Engineer: The target is a type II toxin-antitoxin system PemK/MazF family toxin from Azospirillum doebereinerae: MKRGDLVTIAQKGDYECKPRPAIVIQSDFFDAMDSVTVCLLTGERTEIATIRPALEPDEMNSLRERSWVQVDKIATIRRERVGKIFGRVSDTDMKRITASVAVFLGIA

The starting nanobody, numbered sequentially along its chain, is: QVQLVESGGGLVQPGGRLRLSCAASGFTDRIHTMQWYRQSPGTERELVAAIGSSGVFKDYGDSVKGRFTISRDNAKTTVYLEMNSLKPEDTATYYCSAFTWNGDYWGRGTQVTVSS

In silico complex, binder last:
Amino acid sequence: MKRGDLVTIAQKGDYECKPRPAIVIQSDFFDAMDSVTVCLLTGERTEIATIRPALEPDEMNSLRERSWVQVDKIATIRRERVGKIFGRVSDTDMKRITASVAVFLGIA
Amino acid sequence: QVQLVESGGGLVQPGGRLRLSCAASGFTDRIHTMQWYRQSPGTERELVAAIGSSGVFKDYGDSVKGRFTISRDNAKTTVYLEMNSLKPEDTATYYCSAFTWNGDYWGRGTQVTVSS
Repeated sequence: MKRGDLVTIAQKGDYECKPRPAIVIQSDFFDAMDSVTVCLLTGERTEIATIRPALEPDEMNSLRERSWVQVDKIATIRRERVGKIFGRVSDTDMKRITASVAVFLGIA
Repeated sequence: QVQLVESGGGLVQPGGRLRLSCAASGFTDRIHTMQWYRQSPGTERELVAAIGSSGVFKDYGDSVKGRFTISRDNAKTTVYLEMNSLKPEDTATYYCSAFTWNGDYWGRGTQVTVSS
């Protein structure tokens, strides 16, 4: 797994078993760890959409619909809970996501 | 009914090559991304390669970059894995998988053994 990969996450207690999409935000330097840090994606517009970068479907990211990166819902999960890698965001989109994470965390 | 059927596994000498195939059938939803994973006994399943629906997105595990190539025939809903310069550490069960927005699907796997 690499930074900018789009992955599926299994959530405990999810009765519908639909994949939950997320983006890997940790540095590739830490790829050997037994955990991975991600931001969840949503297809639902929210009242704080200005902080959540929008991603438009393209051939690289393989998204079905316009999605928002939930930079306010950063999660560190066990590596075995990552299901599948299904796409990858562009470098341009990853720069936008990075900037939003920095703003949310108060480091920019 | 949904099926993923792998083929092309076998025994090969180090430095050899194999081509795996995975045929998808029975899907009513569009298949977005297809993947190859592998697992050896006592290890976690790891990504080998992934390919998006248009073939533009491709990803490879670090240990196979430059040696393995994923490709796709959307007309036949088939994905291929060309494995070159095979090493003993590539010995594993190789699983095909298919991602749709409505579900995850896995094949039964095919064994690849690299041994002299």

Analyst: All structures and changes in binding here are computed predictions, with nothing measured in a lab.

Engineer: What does Phe99→Ile do in the binder's CDR3?

Analyst: Computed binding goes down. Phe99 rests against the target's Thr8, Pro19 and Phe86, while the Ile variant has no reliable placement on the target. A branched aliphatic side chain probably cannot cover that patch as a flat ring does.

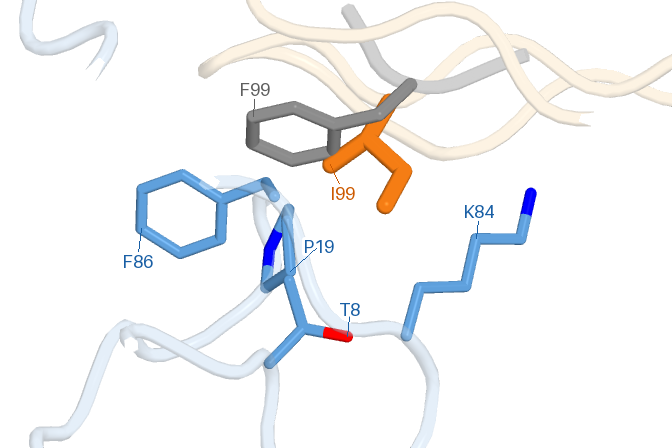
Phe99→Ile near Thr8, Pro19 and Phe86, with the old side chain gray, the new one orange and target residues blue. Here and below, any dashes link polar atoms that lie close in one sampled model; a bond that most other predictions lack is treated as absent in the text.

Engineer: And Asn102→Trp, in the same loop?

Analyst: It is predicted to bind worse than the starting design. Asn102 only grazes the target's Lys18 and Arg64, and with Trp the binding arrangement becomes uncertain. So slight a contact does little to explain the loss.

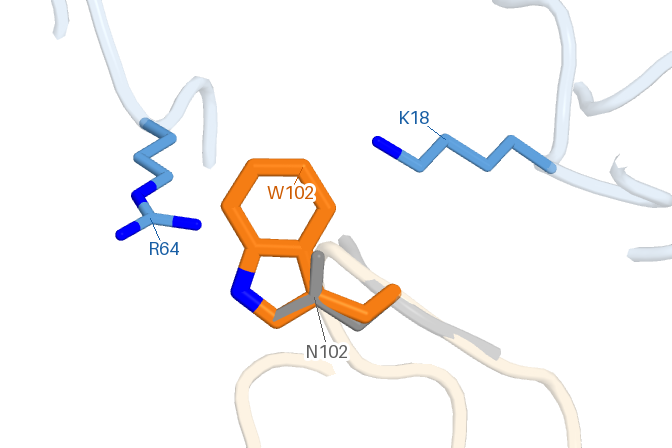
Asn102→Trp, overlaid on the earlier pose, near Lys18 and Arg64.

Engineer: How does the pair Ser54→Thr/Ala98→Val fare?

Analyst: Predicted binding is weaker. Ser54 in CDR2 lies against the target's Glu59, and the backbone of Ala98 in CDR3 hydrogen-bonds to the target's Lys84. The variant has no dependable pose. Both replacements add branching near the backbone, but their effects cannot be separated.

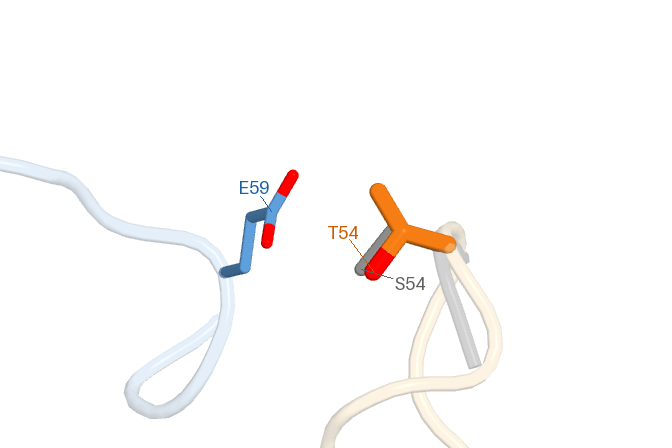
Ser54→Thr, overlaid on the earlier pose, beside Glu59.

Engineer: What about Gly52→Ala in CDR2?

Analyst: That is inferior by the score. Gly52 just brushes the target's Ser62, and the Ala variant is not placed with confidence. A methyl group may take up space beside this polar residue without offering a hydrogen bond in return.

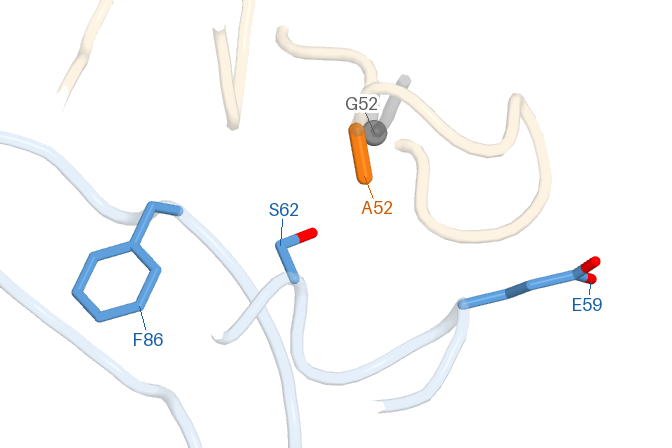
Gly52→Ala near Glu59, Ser62 and Phe86.

Engineer: Ser54→Arg puts a positive charge into CDR2. What happens?

Analyst: Computed binding drops. Arg might seem a natural partner for the target's Glu59, which Ser54 touches, but no trustworthy pose emerges to support a salt bridge. The long side chain may fit poorly where a small one sits close.

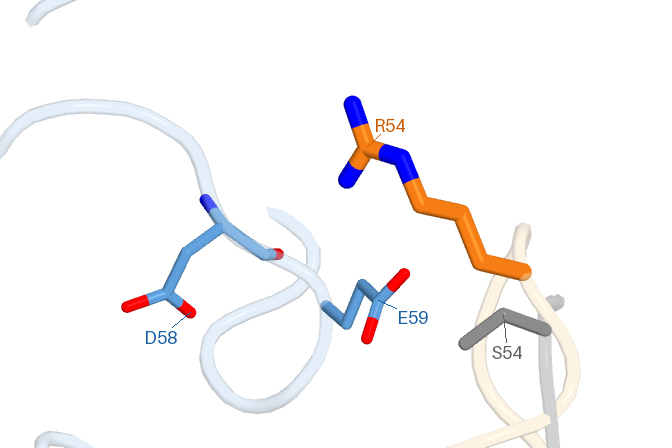
Ser54→Arg near Asp58 and Glu59.

Engineer: And Phe57→Ser, further along CDR2?

Analyst: The variant is predicted to bind worse. Phe57 lies across the target's Met60, Gly87 and Arg88, bridging a loop and a strand. With Ser the pose is in doubt, plausibly because so small a side chain leaves that surface uncovered.

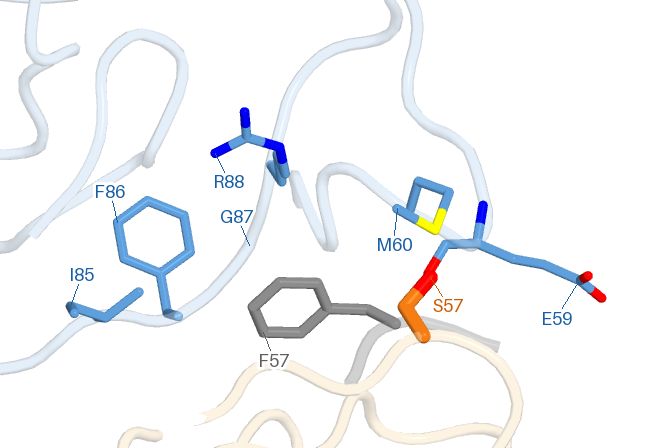
Phe57→Ser, overlaid on the earlier pose, near Met60, Gly87 and Arg88.

Engineer: What comes of Gln35→Val, at the end of CDR1?

Analyst: Weaker predicted binding. Gln35 hydrogen-bonds to the backbone of the target's Ile85, and the Val variant finds no convincing position. Val has no polar side-chain atoms, which suggests this spot needs a polar group.

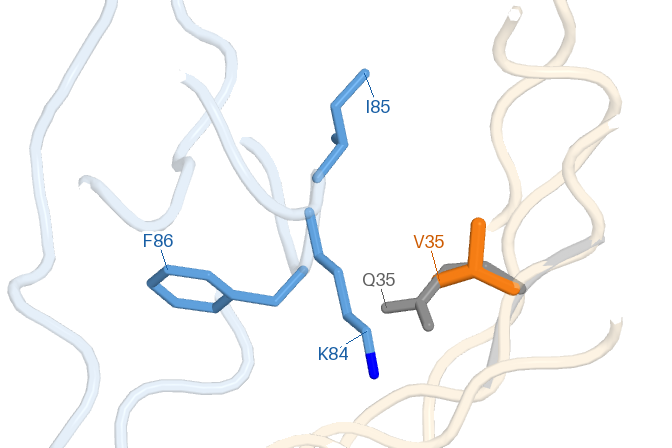
Gln35→Val, overlaid on the earlier pose, near Lys84, Ile85 and Phe86.

Engineer: Trp101→Phe swaps one aromatic for another in CDR3. How does it compare?

Analyst: It is inferior by the score. Trp101 spans the target's Pro21, Leu63, Arg64 and Phe86, whereas Phe gives no settled arrangement. A single ring is probably too small to reach across them all.

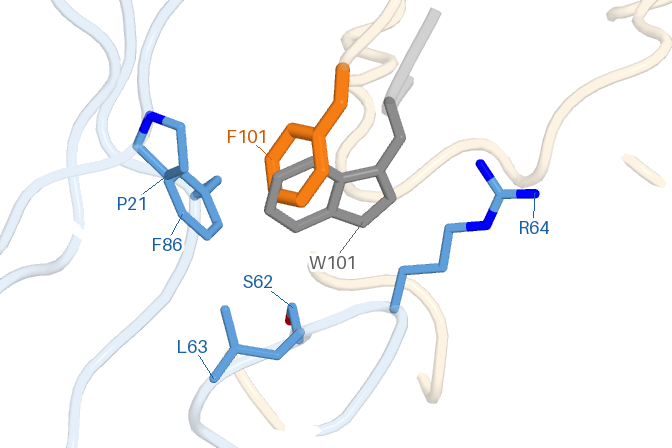
Trp101→Phe near Pro21, Leu63, Arg64 and Phe86.

Engineer: And Asp104→Asn, toward the end of that loop?

Analyst: Computed binding falls. Asp104 lies against the target's Lys84 and forms a salt bridge with it, while the Asn variant cannot be positioned reliably. The two side chains are similar in shape, so the lost charge is the likely cause.

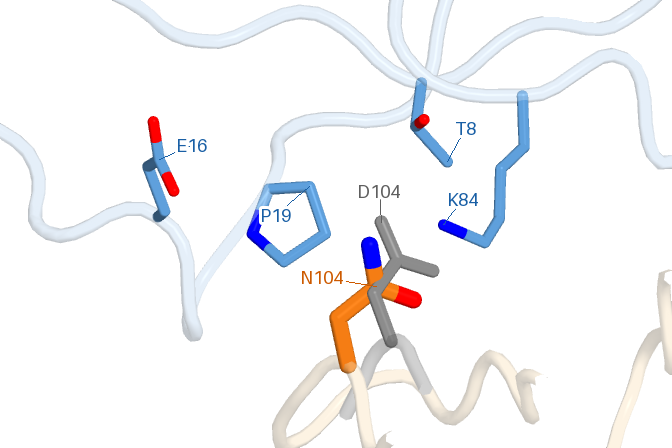
Asp104→Asn with Thr8, Glu16, Pro19 and Lys84.

Engineer: What does Phe57→Thr give?

Analyst: Predicted binding is weaker, and the pose is uncertain. Thr has one more methyl than Ser, but that seems a poor substitute for a ring over the target's Met60, Gly87 and Arg88.

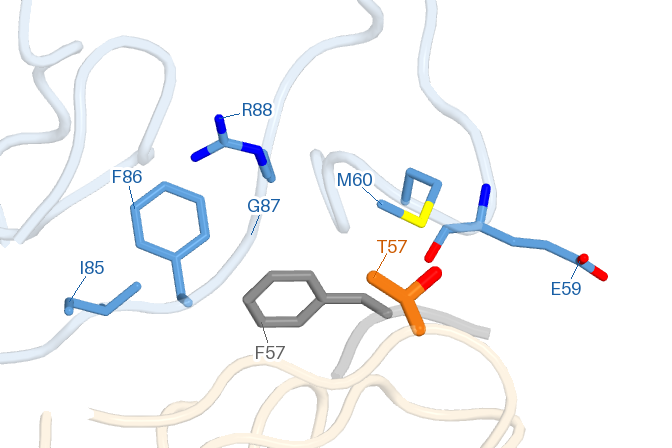
Phe57→Thr, overlaid on the earlier pose, near Met60, Gly87 and Arg88.

Engineer: How about Phe99→Arg?

Analyst: It is predicted to bind worse, with no dependable placement. Arg brings charge and flexibility to where the ring meets the target's Thr8, Pro19 and Phe86. Together with the Ile result, that points to a preference for an aromatic side chain.

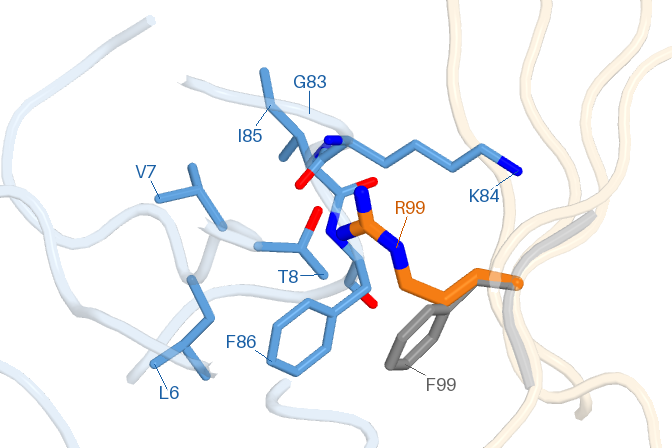
Phe99→Arg, overlaid on the earlier pose, near Thr8, Lys84 and Phe86.

Engineer: And Trp101→Met?

Analyst: Computed binding goes down, and the arrangement is unresolved. Met is hydrophobic but narrow and flexible, so it probably cannot reproduce the broad face that Trp presents to the target's Pro21, Leu63, Arg64 and Phe86.

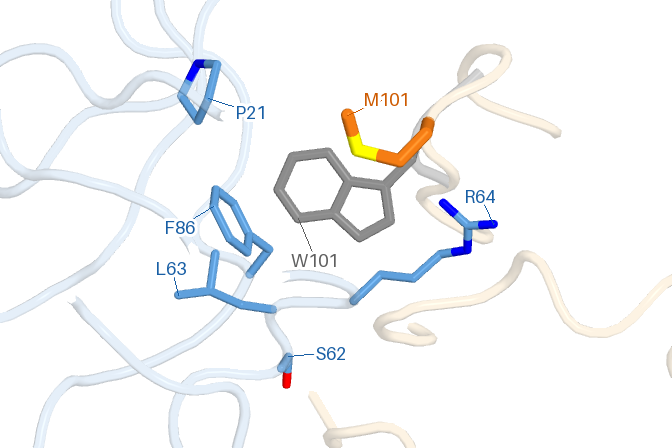
Trp101→Met near Pro21, Leu63, Arg64 and Phe86.

Engineer: What is the effect of Phe57→Glu?

Analyst: It is inferior by the score, so the starting design remains the running best. Glu could in principle pair with the target's Arg88, but no credible pose shows that. As with Ser and Thr, losing the ring's cover over the target's Met60 and Gly87 is the simplest explanation.

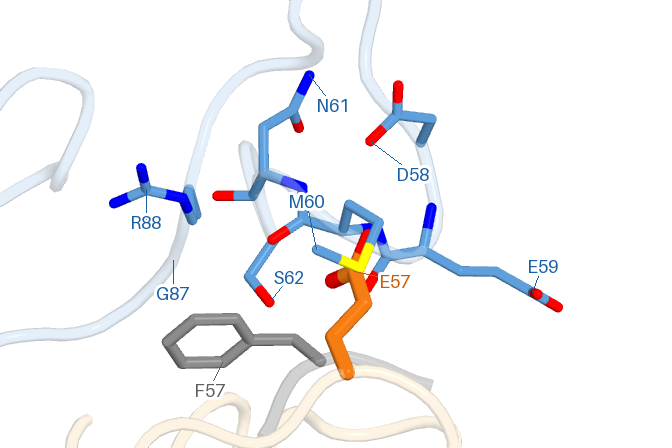
Phe57→Glu, overlaid on the earlier pose, near Glu59, Met60, Gly87 and Arg88.

Engineer: What does His32→Asn do in CDR1?

Analyst: Predicted binding is far stronger, and this becomes the running best. His32 makes only glancing contact with the target's Ser62, whereas Asn32 hydrogen-bonds to that residue's backbone. The compact amide appears to have the right reach and orientation to turn a loose contact into a specific one.

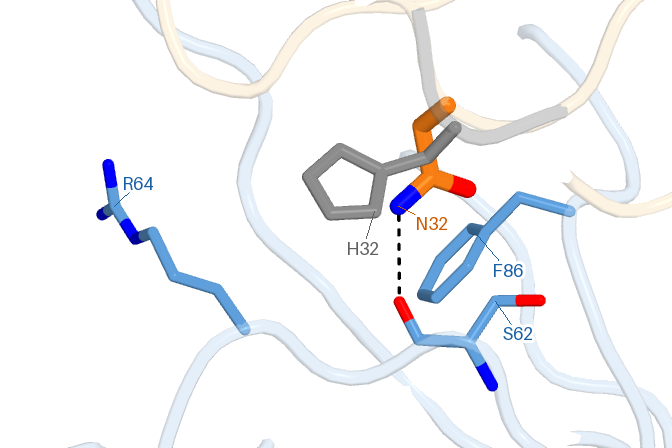
His32→Asn near Ser62, Arg64 and Phe86.

Engineer: With Asn32 in place, what about Gly52→Asn?

Analyst: Computed binding goes up, and the replacement is carried forward. Where Gly hardly meets the target's Ser62, Asn52 hydrogen-bonds to it and to the backbone of the target's Glu59. So there is room for a side chain, and the contrast with Ala suggests it needs to make hydrogen bonds, although Ala was tried without Asn32.

Engineer: Do other contacts shift?

Analyst: The binder's Ser54 gains a hydrogen bond to the Glu59 backbone, and its Phe99 now touches the target's Lys84. Its Gln35 trades the bond to the target's Ile85 backbone for one to Lys84. The binder also loses Trp101's contact with Leu63 and Tyr105's backbone bond to Lys84.

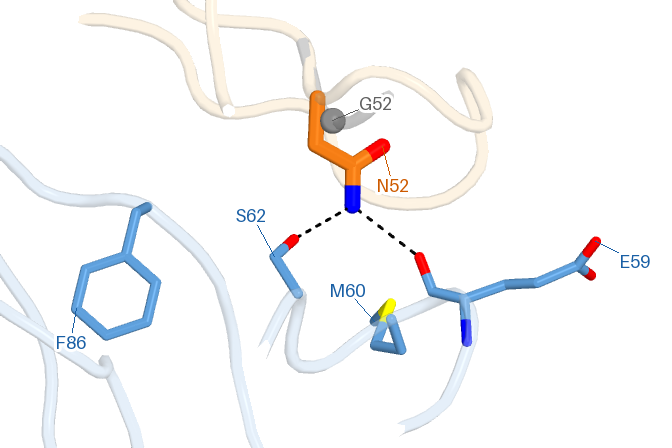
Gly52→Asn near Glu59, Met60, Ser62 and Phe86.

Engineer: How does Trp101→Arg fare on this design?

Analyst: It is predicted to bind far worse than the running best. Trp101 here rests on the target's Pro21, Arg64 and Phe86, and with Arg there is no reliable pose. The replacement removes the broad ring system and could put a positive charge near Arg64, both plausible penalties.

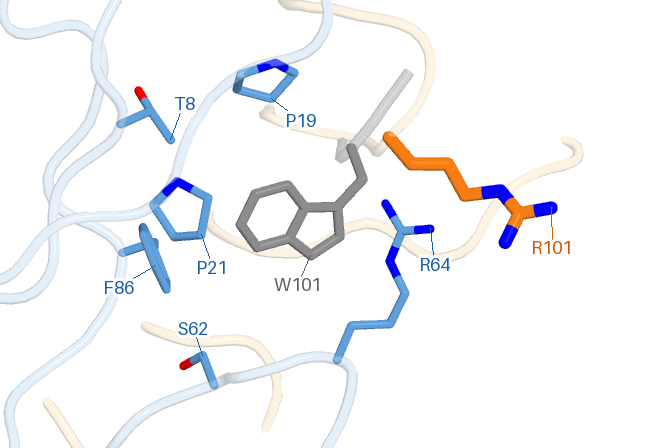
Trp101→Arg, overlaid on the earlier pose, near Pro21, Arg64 and Phe86.

Engineer: And Trp101→Phe, now alongside Asn32 and Asn52?

Analyst: Predicted binding is weaker than for the running best, so Trp stays. This time the contacts can be read: Phe still meets the target's Arg64 and Phe86 but no longer reaches Pro21. That supports the idea that the size of the ring system matters.

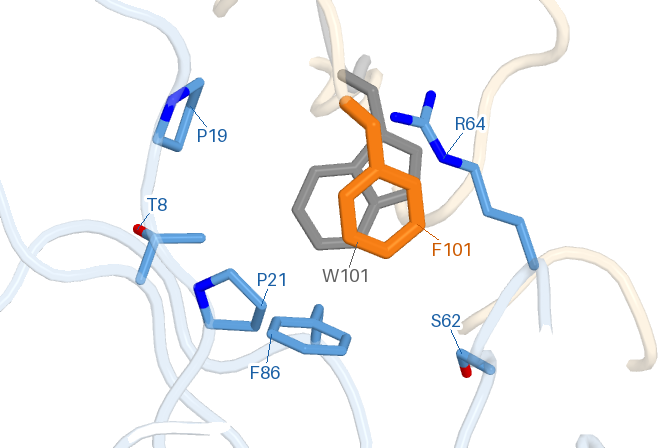
Trp101→Phe near Pro21, Arg64 and Phe86.

Engineer: What does Arg30→Tyr/Gln35→Asp do to CDR1?

Analyst: The pair is superior by the score and joins the running best. Arg30 has no consistent contact with the target, while Tyr30 lies against the target's Arg64, a residue that often favors aromatic neighbors. Asp35 turns Gln's hydrogen bond and packing with the target's Lys84 into a salt bridge. Either could help, and neither is tried alone.

Engineer: What changes around them?

Analyst: The binder's Thr33 gains a hydrogen bond to Lys84 as its Ser97 loses one. Its Trp101 picks up the target's Arg20, while its Phe99 leaves the target's Phe86. The binder's Asp59 is also no longer close to the like charge of the target's Asp5.

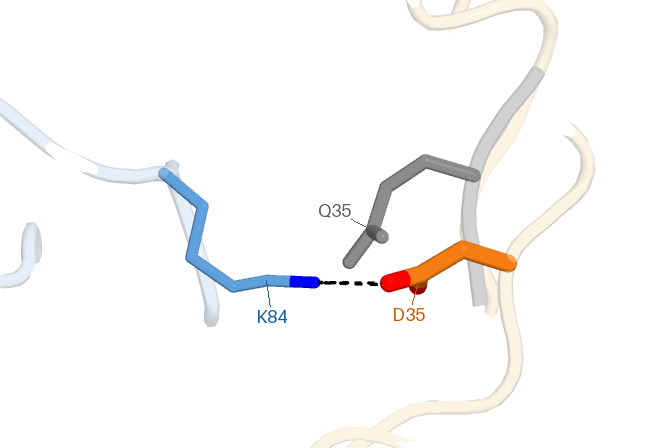
Gln35→Asp beside Lys84.

Engineer: What about Asn102→Asp in CDR3?

Analyst: Computed binding goes down, and Asn is kept. Asn102 only skims the target's Lys18, and Asp forms a salt bridge with it, so the contacts do not explain the result. A new charge pair does not guarantee stronger predicted binding.

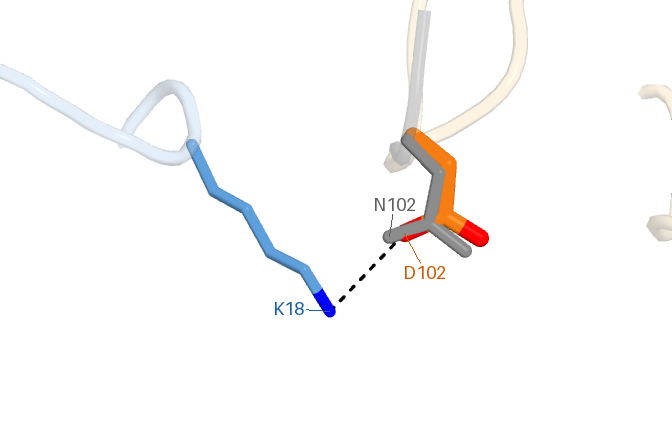
Asn102→Asp beside Lys18.

Engineer: Which design is best overall?

Analyst: The one carrying Arg30→Tyr/His32→Asn/Gln35→Asp/Gly52→Asn. It is predicted to bind far better than the start, and its interface is modelled with confidence.

Its sequence is: QVQLVESGGGLVQPGGRLRLSCAASGFTDYINTMDWYRQSPGTERELVAAINSSGVFKDYGDSVKGRFTISRDNAKTTVYLEMNSLKPEDTATYYCSAFTWNGDYWGRGTQVTVSS

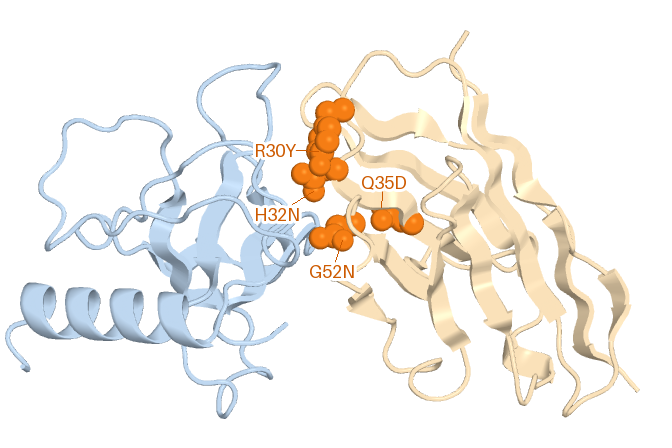
The final complex, with the target pale blue, the binder pale orange and side chains that differ from the start as orange spheres.

Engineer: What does this target want from a binder?

Analyst: The predictions favor short amides at binder positions 32 and 52, hydrogen-bonding to the target's loop at Glu59 and Ser62, with a small Ser54 alongside. They also favor keeping three aromatics. Phe57 covers the target's Met60 and the stretch from Ile85 to Arg88, Phe99 meets its Thr8 and Lys84, and Trp101 spreads over its Thr8, Pro19, Arg20, Pro21 and Phe86.

Around the target's Lys84, they favor polar and acidic partners: the binder's Thr33 and Asp35 in the final design, and Asp104 in the starting one. Tyr30 against the target's Arg64 is favored too, though only jointly with Asp35.

They argue against shrinking or charging the three aromatics, putting Val at 35 or Ala at 52, or neutralizing Asp104. They also disfavor Arg at 54 and Trp or Asp at 102, even where an opposite charge on the target looks inviting.